Student: The target is the Retrotransposon Copia-like N-terminal domain-containing protein from Closterium sp. NIES-67.

Target sequence: MAYPSASLSNPITPLRLDPNGSSPNFKEWSYGVDKHLLSRKIEGICLKDVLLNRGKGKMPILPKKLSATATGEELKTHEESMSKYEESYSVWEQADAAIIGVFVGTTPSELVKTYHNYPSAHAIWEYLNDRFLNKTAKS

Starting minibinder: SELERQKNHLRFKIKVLKKELAINQKRFAFYSAQFDSPRIQREMGVIAKRIKETEASIAATEAALAKLES

Predicted starting complex, target first:
Amino acid sequence: MAYPSASLSNPITPLRLDPNGSSPNFKEWSYGVDKHLLSRKIEGICLKDVLLNRGKGKMPILPKKLSATATGEELKTHEESMSKYEESYSVWEQADAAIIGVFVGTTPSELVKTYHNYPSAHAIWEYLNDRFLNKTAKS
Amino acid sequence: SELERQKNHLRFKIKVLKKELAINQKRFAFYSAQFDSPRIQREMGVIAKRIKETEASIAATEAALAKLES
């Protein structure tokens, strides 16, 4: 099944990078990413929530380790927690990968080379905002 | 019997621990396929520590079960 035309109906103008390391269109690119991801869901989870690491888009947290003296009931609870973690992580991982694909497809290869090993789309997003949104001209 | 209940408890514990190990090994493999960075190394370190702890727990539990079965 072809994906809906959401990506085609919410196009993202590629990020441009000047030789001096600044981006003349960061805000335009950022807005396009926001609109694109807001319109997409994976397994009911909005990709913008994954991008911002909020609500149902938060990265699942590894349950605390099993106590050495765990009772049978504690074993059962821990198994259920690990199963929920695995299921949630699988969905989150798919969503996160989709967002990273958007970044790779819309940013210059110079930037991809820098962020390709970051652990999440959220981490990449924070890097890009810190580099381009929070930068001020130095005198 | 009490002995059989103890054996079944240990068998269940091993099953739970092996499932946890498999989940974390898969996640570790996912990160180890990424380009190395200080942040990725920190995430891998957390998972690796849990894997080592789980392996030790499995070994100890298997030894305890083997003793009850002998």

Tutor: All structures and binding effects here are computational predictions, not experimental measurements.

Student: The first round changes the binder's F to Y at position 12, K to R at 13, F to K at 30 and E to R at 43. On the target, F12 packs against L75 and K76, K13 meets L66, A68 and L75, and F30 rests on E93; E43 has no steady partner. What's the verdict?

Tutor: Favourable: predicted binding improves, and this becomes the parent sequence. In a shifted pose, Y12 hydrogen-bonds to the target's E79 and R13 to its S67 backbone. K30 forms a salt bridge with E93, and R43 with E93 and D96. Positive charges plausibly suit this acidic patch, though no substitution is isolated.

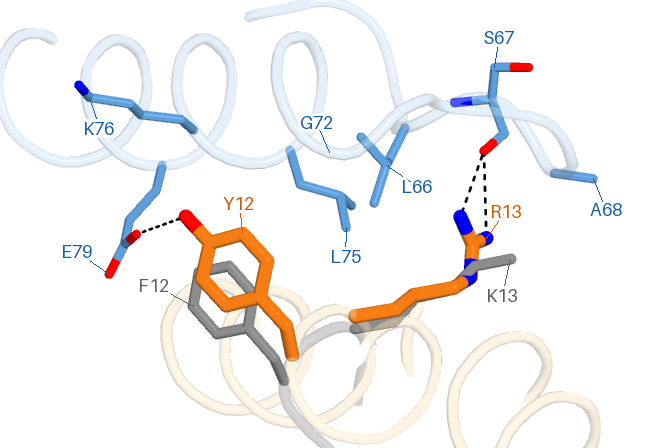
F to Y at position 12 and K to R at 13 near the target's S67, L75 and E79, with old side chains gray, new ones orange and target residues blue. Throughout, dashed lines are the polar contacts of just the one model drawn; the text follows the consensus of the predictions, so the two can differ.

Student: Next come N to A at position 24, R to E at 27 and R to Q at 43. N24 grazes the target's L62 and M82, R27 contacts Y85 and Y89, and R43 bridges E93 and D96. Does this strengthen binding?

Tutor: No, predicted binding gets weaker, so the parent stays. The pose shifts; E27 keeps a hydrogen bond to the target's Y85, but A24 and Q43 hold nothing. Losing positive charge near an acidic surface probably hurts.

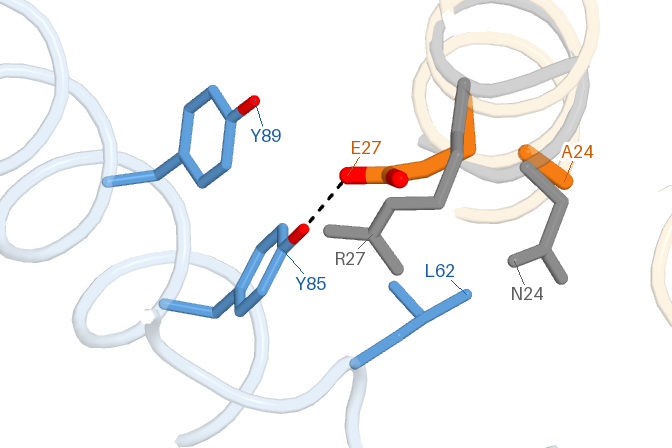
R to E at position 27 and N to A at 24, with the target's L62, Y85 and Y89.

Student: Take R to V at position 13, Y to I at 31, R to W at 39 and R to S at 42. The arginines bond to the target's backbone, at S67, H116 and Y118, and N117 respectively; Y31 bonds to E93. How is the thermodynamic favourability of binding affected?

Tutor: It goes down in the prediction. V13 and W39 still pack against the target, but those hydrogen bonds vanish, as do R43's salt bridges. Packing apparently fails to compensate.

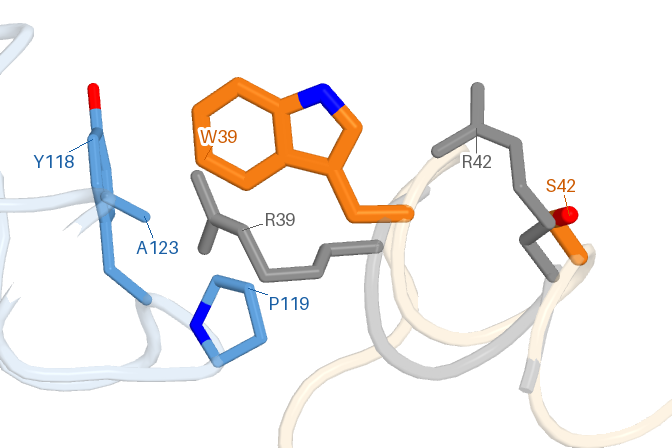
R to W at position 39 and R to S at 42, with the target's Y118, P119 and A123.

Student: Consider V to H at position 16, R to A at 27 and R to E at 39. V16 lies against the target's E79, R27 against Y89, and R39 against I100 and P119. Could this cost the binder some grip?

Tutor: Yes, the predicted grip loosens sharply. No reliable arrangement emerges, so contacts can't identify the cause.

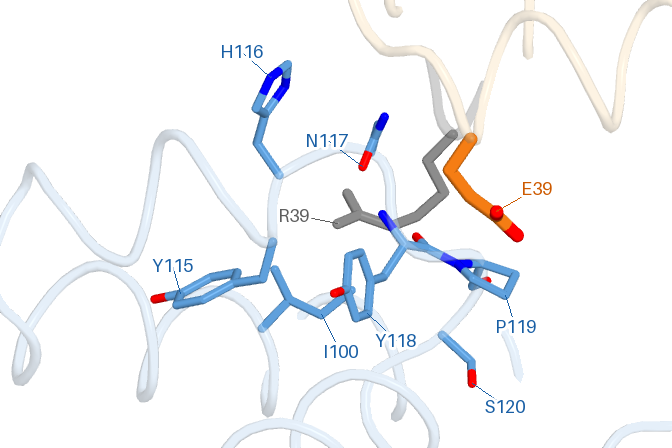
R to E at position 39, placed on the parent's pose near the target's H116, Y118 and P119.

Student: Now Y to L at position 31, R to H at 39, R to I at 43 and R to W at 50. Y31 and R43 engage the target's E93, R39 its P119 loop, and R50 its L62, P63 and K65. Stronger or weaker candidate?

Tutor: Neither; it seems equivalent in the model, and the parent stays. L31, H39 and I43 lack steady contacts. In a shifted pose, W50 packs on the target's L62, K64 and K65, and the binder's K15 pairs with E79. These may compensate, so those arginines aren't indispensable in every pose.

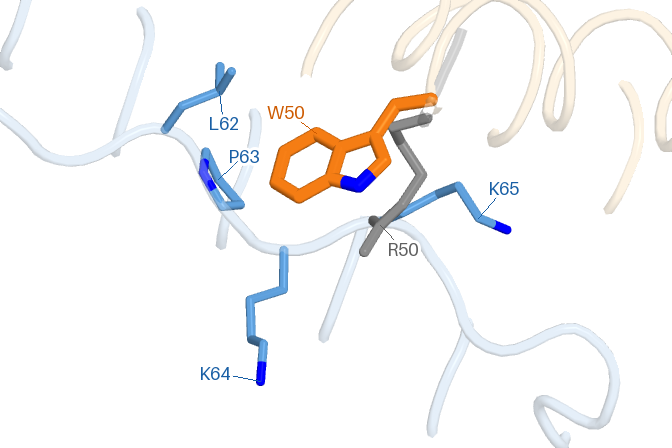
R to W at position 50, with the target's L62 through K65.

Student: What's the verdict on Y to L at position 31, F to G at 35 and M to K at 44? Y31 bonds to the target's E93; F35, in the binder's loop, and M44 have no steady partners.

Tutor: Favourable: computed binding improves, giving a new parent sequence. L31 only brushes the target's Y89 and E93, while G35 and K44 hold nothing. The binder's R27 and K30 gain salt bridges to E86, though R43 loses E93. Any benefit looks indirect, perhaps from a more accommodating loop.

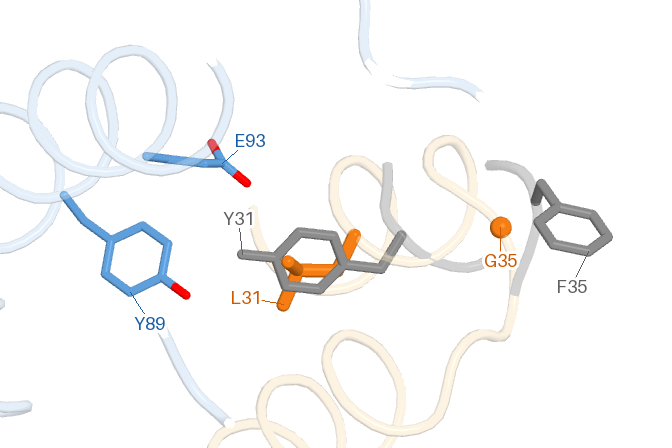
Y to L at position 31 and F to G at 35, with the target's Y89 and E93.

Student: Then E to N at position 20, I to A at 47 and E to W at 53. E20 bonds to the target's H78 and packs on M82; I47 grazes L62 and Y85, and E53 grazes K65. Does this strengthen binding?

Tutor: No, predicted binding is far weaker, without a dependable pose. E20 has the most contacts to lose, but shrinking I47 could also loosen the binder's fold.

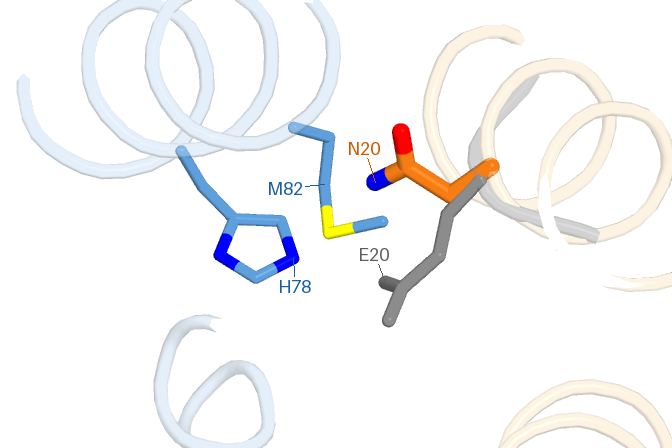
E to N at position 20, placed on the parent's pose beside the target's H78 and M82.

Student: Take K to S at position 19, R to Q at 39 and R to Q at 50. K19 pairs with the target's E79, while the arginines bond to the backbone near P119 and at P63. What happens to thermodynamic favourability?

Tutor: It falls steeply in the model. The pose moves, S19 holds nothing, and both glutamines merely skim the target. These shorter, neutral side chains probably lack the necessary reach and charge.

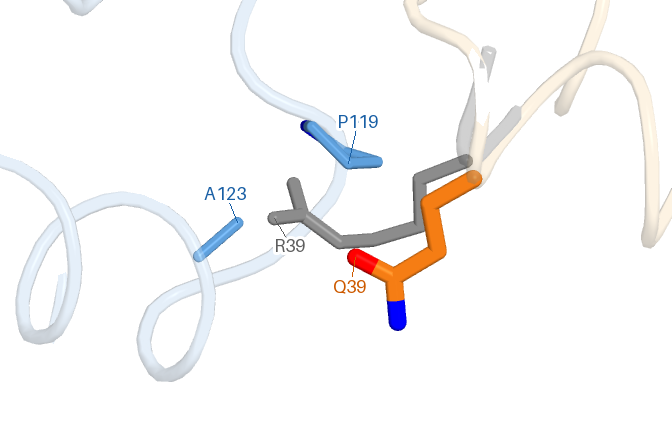
R to Q at position 39, with the target's P119 and A123.

Student: Could R to A at position 27, R to E at 39 and E to V at 53 cost some grip? R27 now bridges the target's E86 and E93, R39 bonds to the H116 and Y118 backbone, and E53 skims K65.

Tutor: Yes, the predicted grip loosens. A27 loses both bridges, V53 still skims the target's K65, and E39 retains only packing on P119. Glutamate cannot donate hydrogen bonds to backbone carbonyls, which likely contributes.

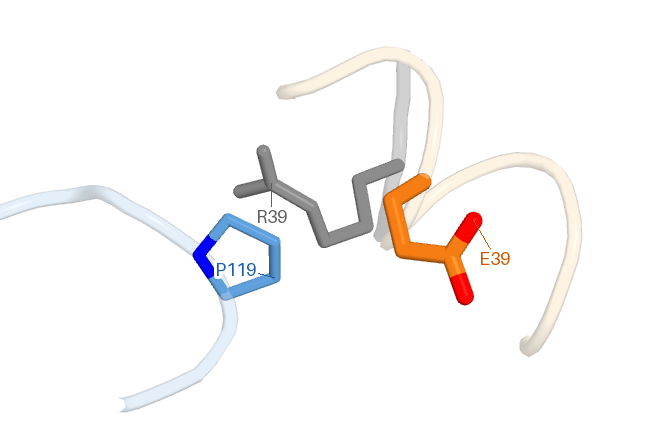
R to E at position 39, with the target's P119.

Student: Next are H to L at position 9, R to I at 13, E to F at 20 and R to P at 27. The old residues hold the target's A70, S67, H78 and E86, respectively. Stronger or weaker?

Tutor: Much weaker, the model suggests, with no trustworthy pose. Four polar side chains disappear together, and proline may disrupt the binder's first helix.

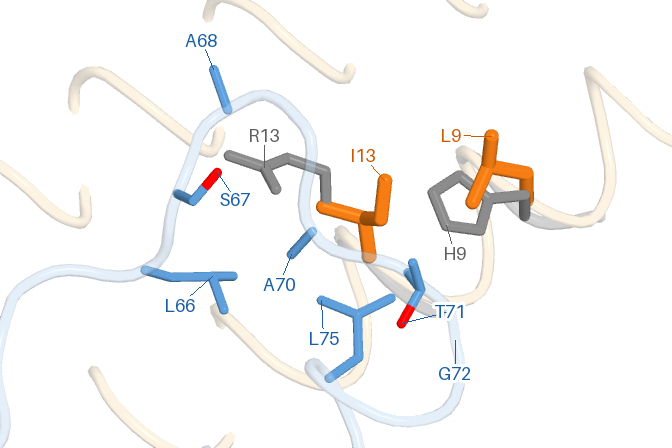
H to L at position 9 and R to I at 13, placed on the parent's pose near the target's S67, A70 and L75.

Student: What about Y to F at position 12, K to F at 30, L to Y at 31 and G to L at 35? Y12 packs on the target's L75, K30 bridges E86, L31 brushes Y89 and E93, and G35 is free. The verdict?

Tutor: Unfavourable, with much weaker predicted binding. F12 packs on the target's L75 and K76, F30 on E93, and Y31 bonds to Y89 and E93; L35 stays free. Both K30's and R27's bridges to E86 disappear, which may outweigh the added aromatic contacts.

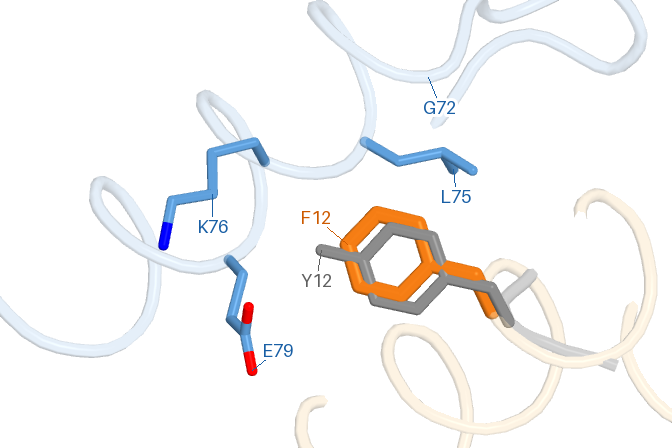
Y to F at position 12, with the target's L75, K76 and E79.

Student: Does R to L at position 13, with N to S at 24 and I to L at 47, strengthen binding? R13 bonds to the target's S67 and packs on A68 and L75; the others lightly touch around L62.

Tutor: No, predicted binding stays about the same, and the parent is kept. S24 and L47 remain marginal, while L13 packs on the target's L66 and L75. Nonpolar contact apparently can stand in for that hydrogen bond.

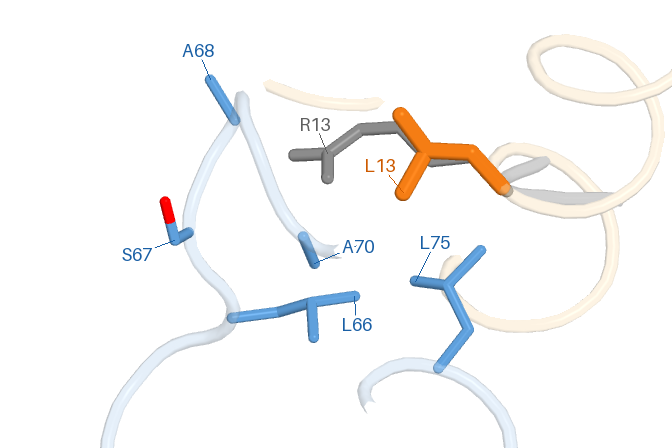
R to L at position 13, with the target's L66, S67 and L75.

Student: Now R to L at position 13 comes with L to D at 17 and A to K at 66. R13 holds the target's S67, A68 and L75, L17 packs on its L66, and the binder's A66 is free. How does thermodynamic favourability respond?

Tutor: It is essentially unaffected in the prediction, so the parent stands. L13 packs on the target's A68 and L75, and the binder's K66 stays free. D17 bridges the target's K65, possibly repaying the lost packing.

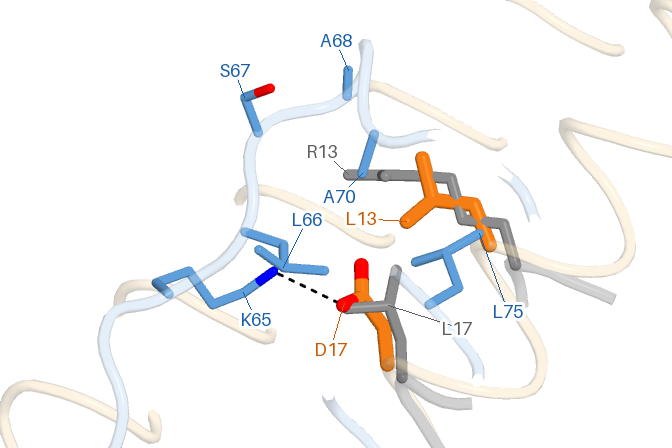
R to L at position 13 and L to D at 17, with the target's K65, L66 and L75.

Student: Could V to I at position 16, R to P at 43 and E to F at 53 cost some grip? V16 packs on the target's L75 and E79, R43 holds W92, D96 and P119, and E53 skims K65.

Tutor: Yes, the modelled grip loosens greatly. The pose shifts, I16 and F53 hold nothing, and P43 grazes the target's H78 and M82. The binder's R39 and R42 lose their backbone bonds, perhaps because proline distorts its second helix.

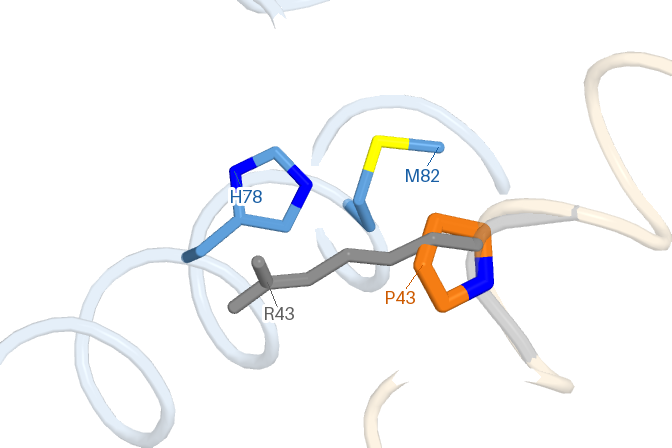
R to P at position 43, with the target's H78 and M82.

Student: Take H to N at position 9, R to S at 13, I to Y at 23 and R to V at 39. H9, R13 and R39 bond to the target's backbone; I23 packs on M82 and E86. Stronger or weaker?

Tutor: Far weaker, by prediction. In a shifted pose, N9 skims the target around T71, S13 packs on L75, Y23 on Y85 and E86, and V39 on P119. Losing backbone bonds at both ends of the interface probably matters.

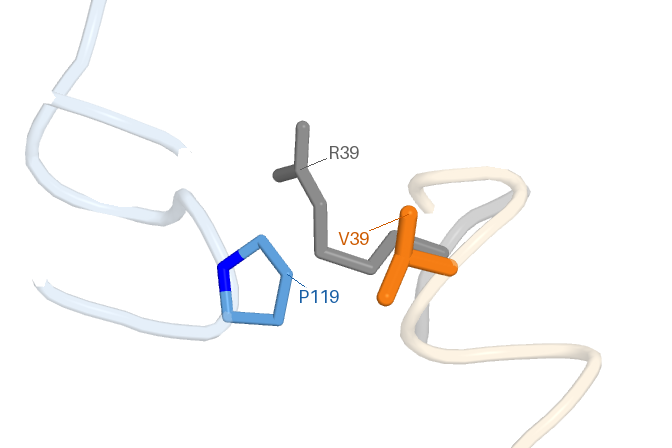
R to V at position 39, with the target's P119.

Student: What's the verdict on H to R at position 9, K to E at 19 and K to M at 30? H9 holds the target's A70 and T71, while the lysines bridge E79 and E86.

Tutor: Unfavourable, with weaker computed binding. R9 and M30 find no steady partners, and E19 sits near the target's E79, probably repelling it. New bridges from the binder's K15 and K26 apparently don't compensate.

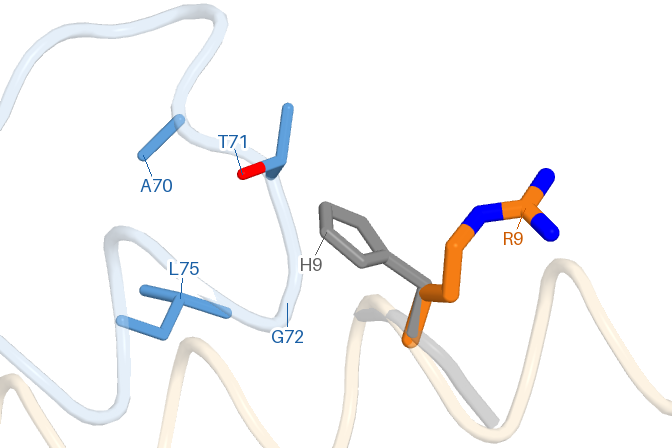
H to R at position 9, with the target's A70, T71 and L75.

Student: Consider H to F at position 9, Y to D at 12, R to D at 43 and V to Y at 46. H9 bonds to the target's A70, Y12 packs on L75, R43 bridges D96, and V46 grazes L62. Does this strengthen binding?

Tutor: No, predicted binding gets much weaker. F9 packs on the target's T71 and G72, D12 hardly reaches L75, and D43 and Y46 hold nothing. The binder's R27 also loses its bridges. Added negative charge likely suits this surface poorly.

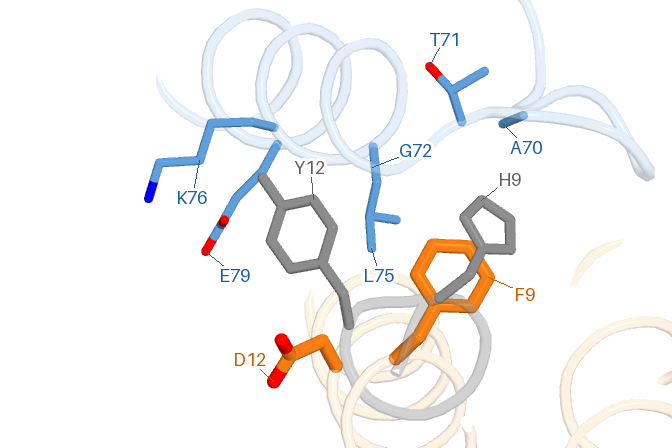
H to F at position 9 and Y to D at 12, with the target's A70, T71 and L75.

Student: Which design is best overall?

Tutor: The round six design, which keeps the first round's substitutions. Its interface is confidently modelled, and its predicted binding is far better than the start's.

Final sequence: SELERQKNHLRYRIKVLKKELAINQKRFAKLSAQGDSPRIQRRKGVIAKRIKETEASIAATEAALAKLES

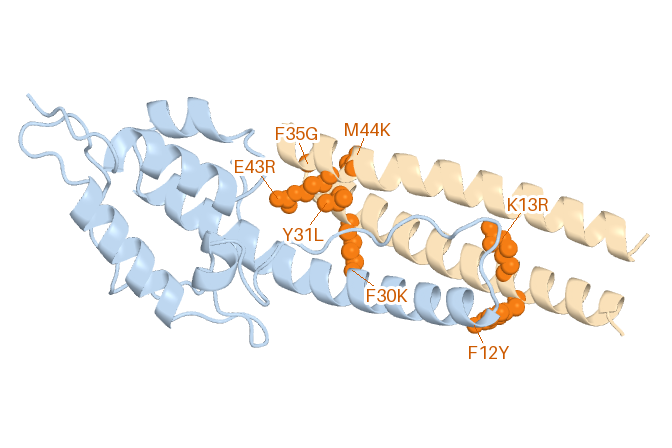
The final complex, with the target pale blue, the binder pale orange and changed side chains as orange spheres.

Student: What does this target want from a binder?

Tutor: The predictions favor long, positive side chains at binder positions 19, 27, 30 and 43, facing the target's E79, E86, E93 and D96. They favor H9, R39, R42 and R50 for backbone hydrogen bonds, E20 against the target's H78, and packing from Y12, V16 and I23 along its L75 to E86 stretch. Position 13 accepts arginine or leucine, and 17 leucine or, alongside other substitutions, aspartate. They disfavor acids near the acidic patches, prolines within either helix, and giving up several polar contacts without replacements. Since substitutions always come in groups, each individual preference remains an inference.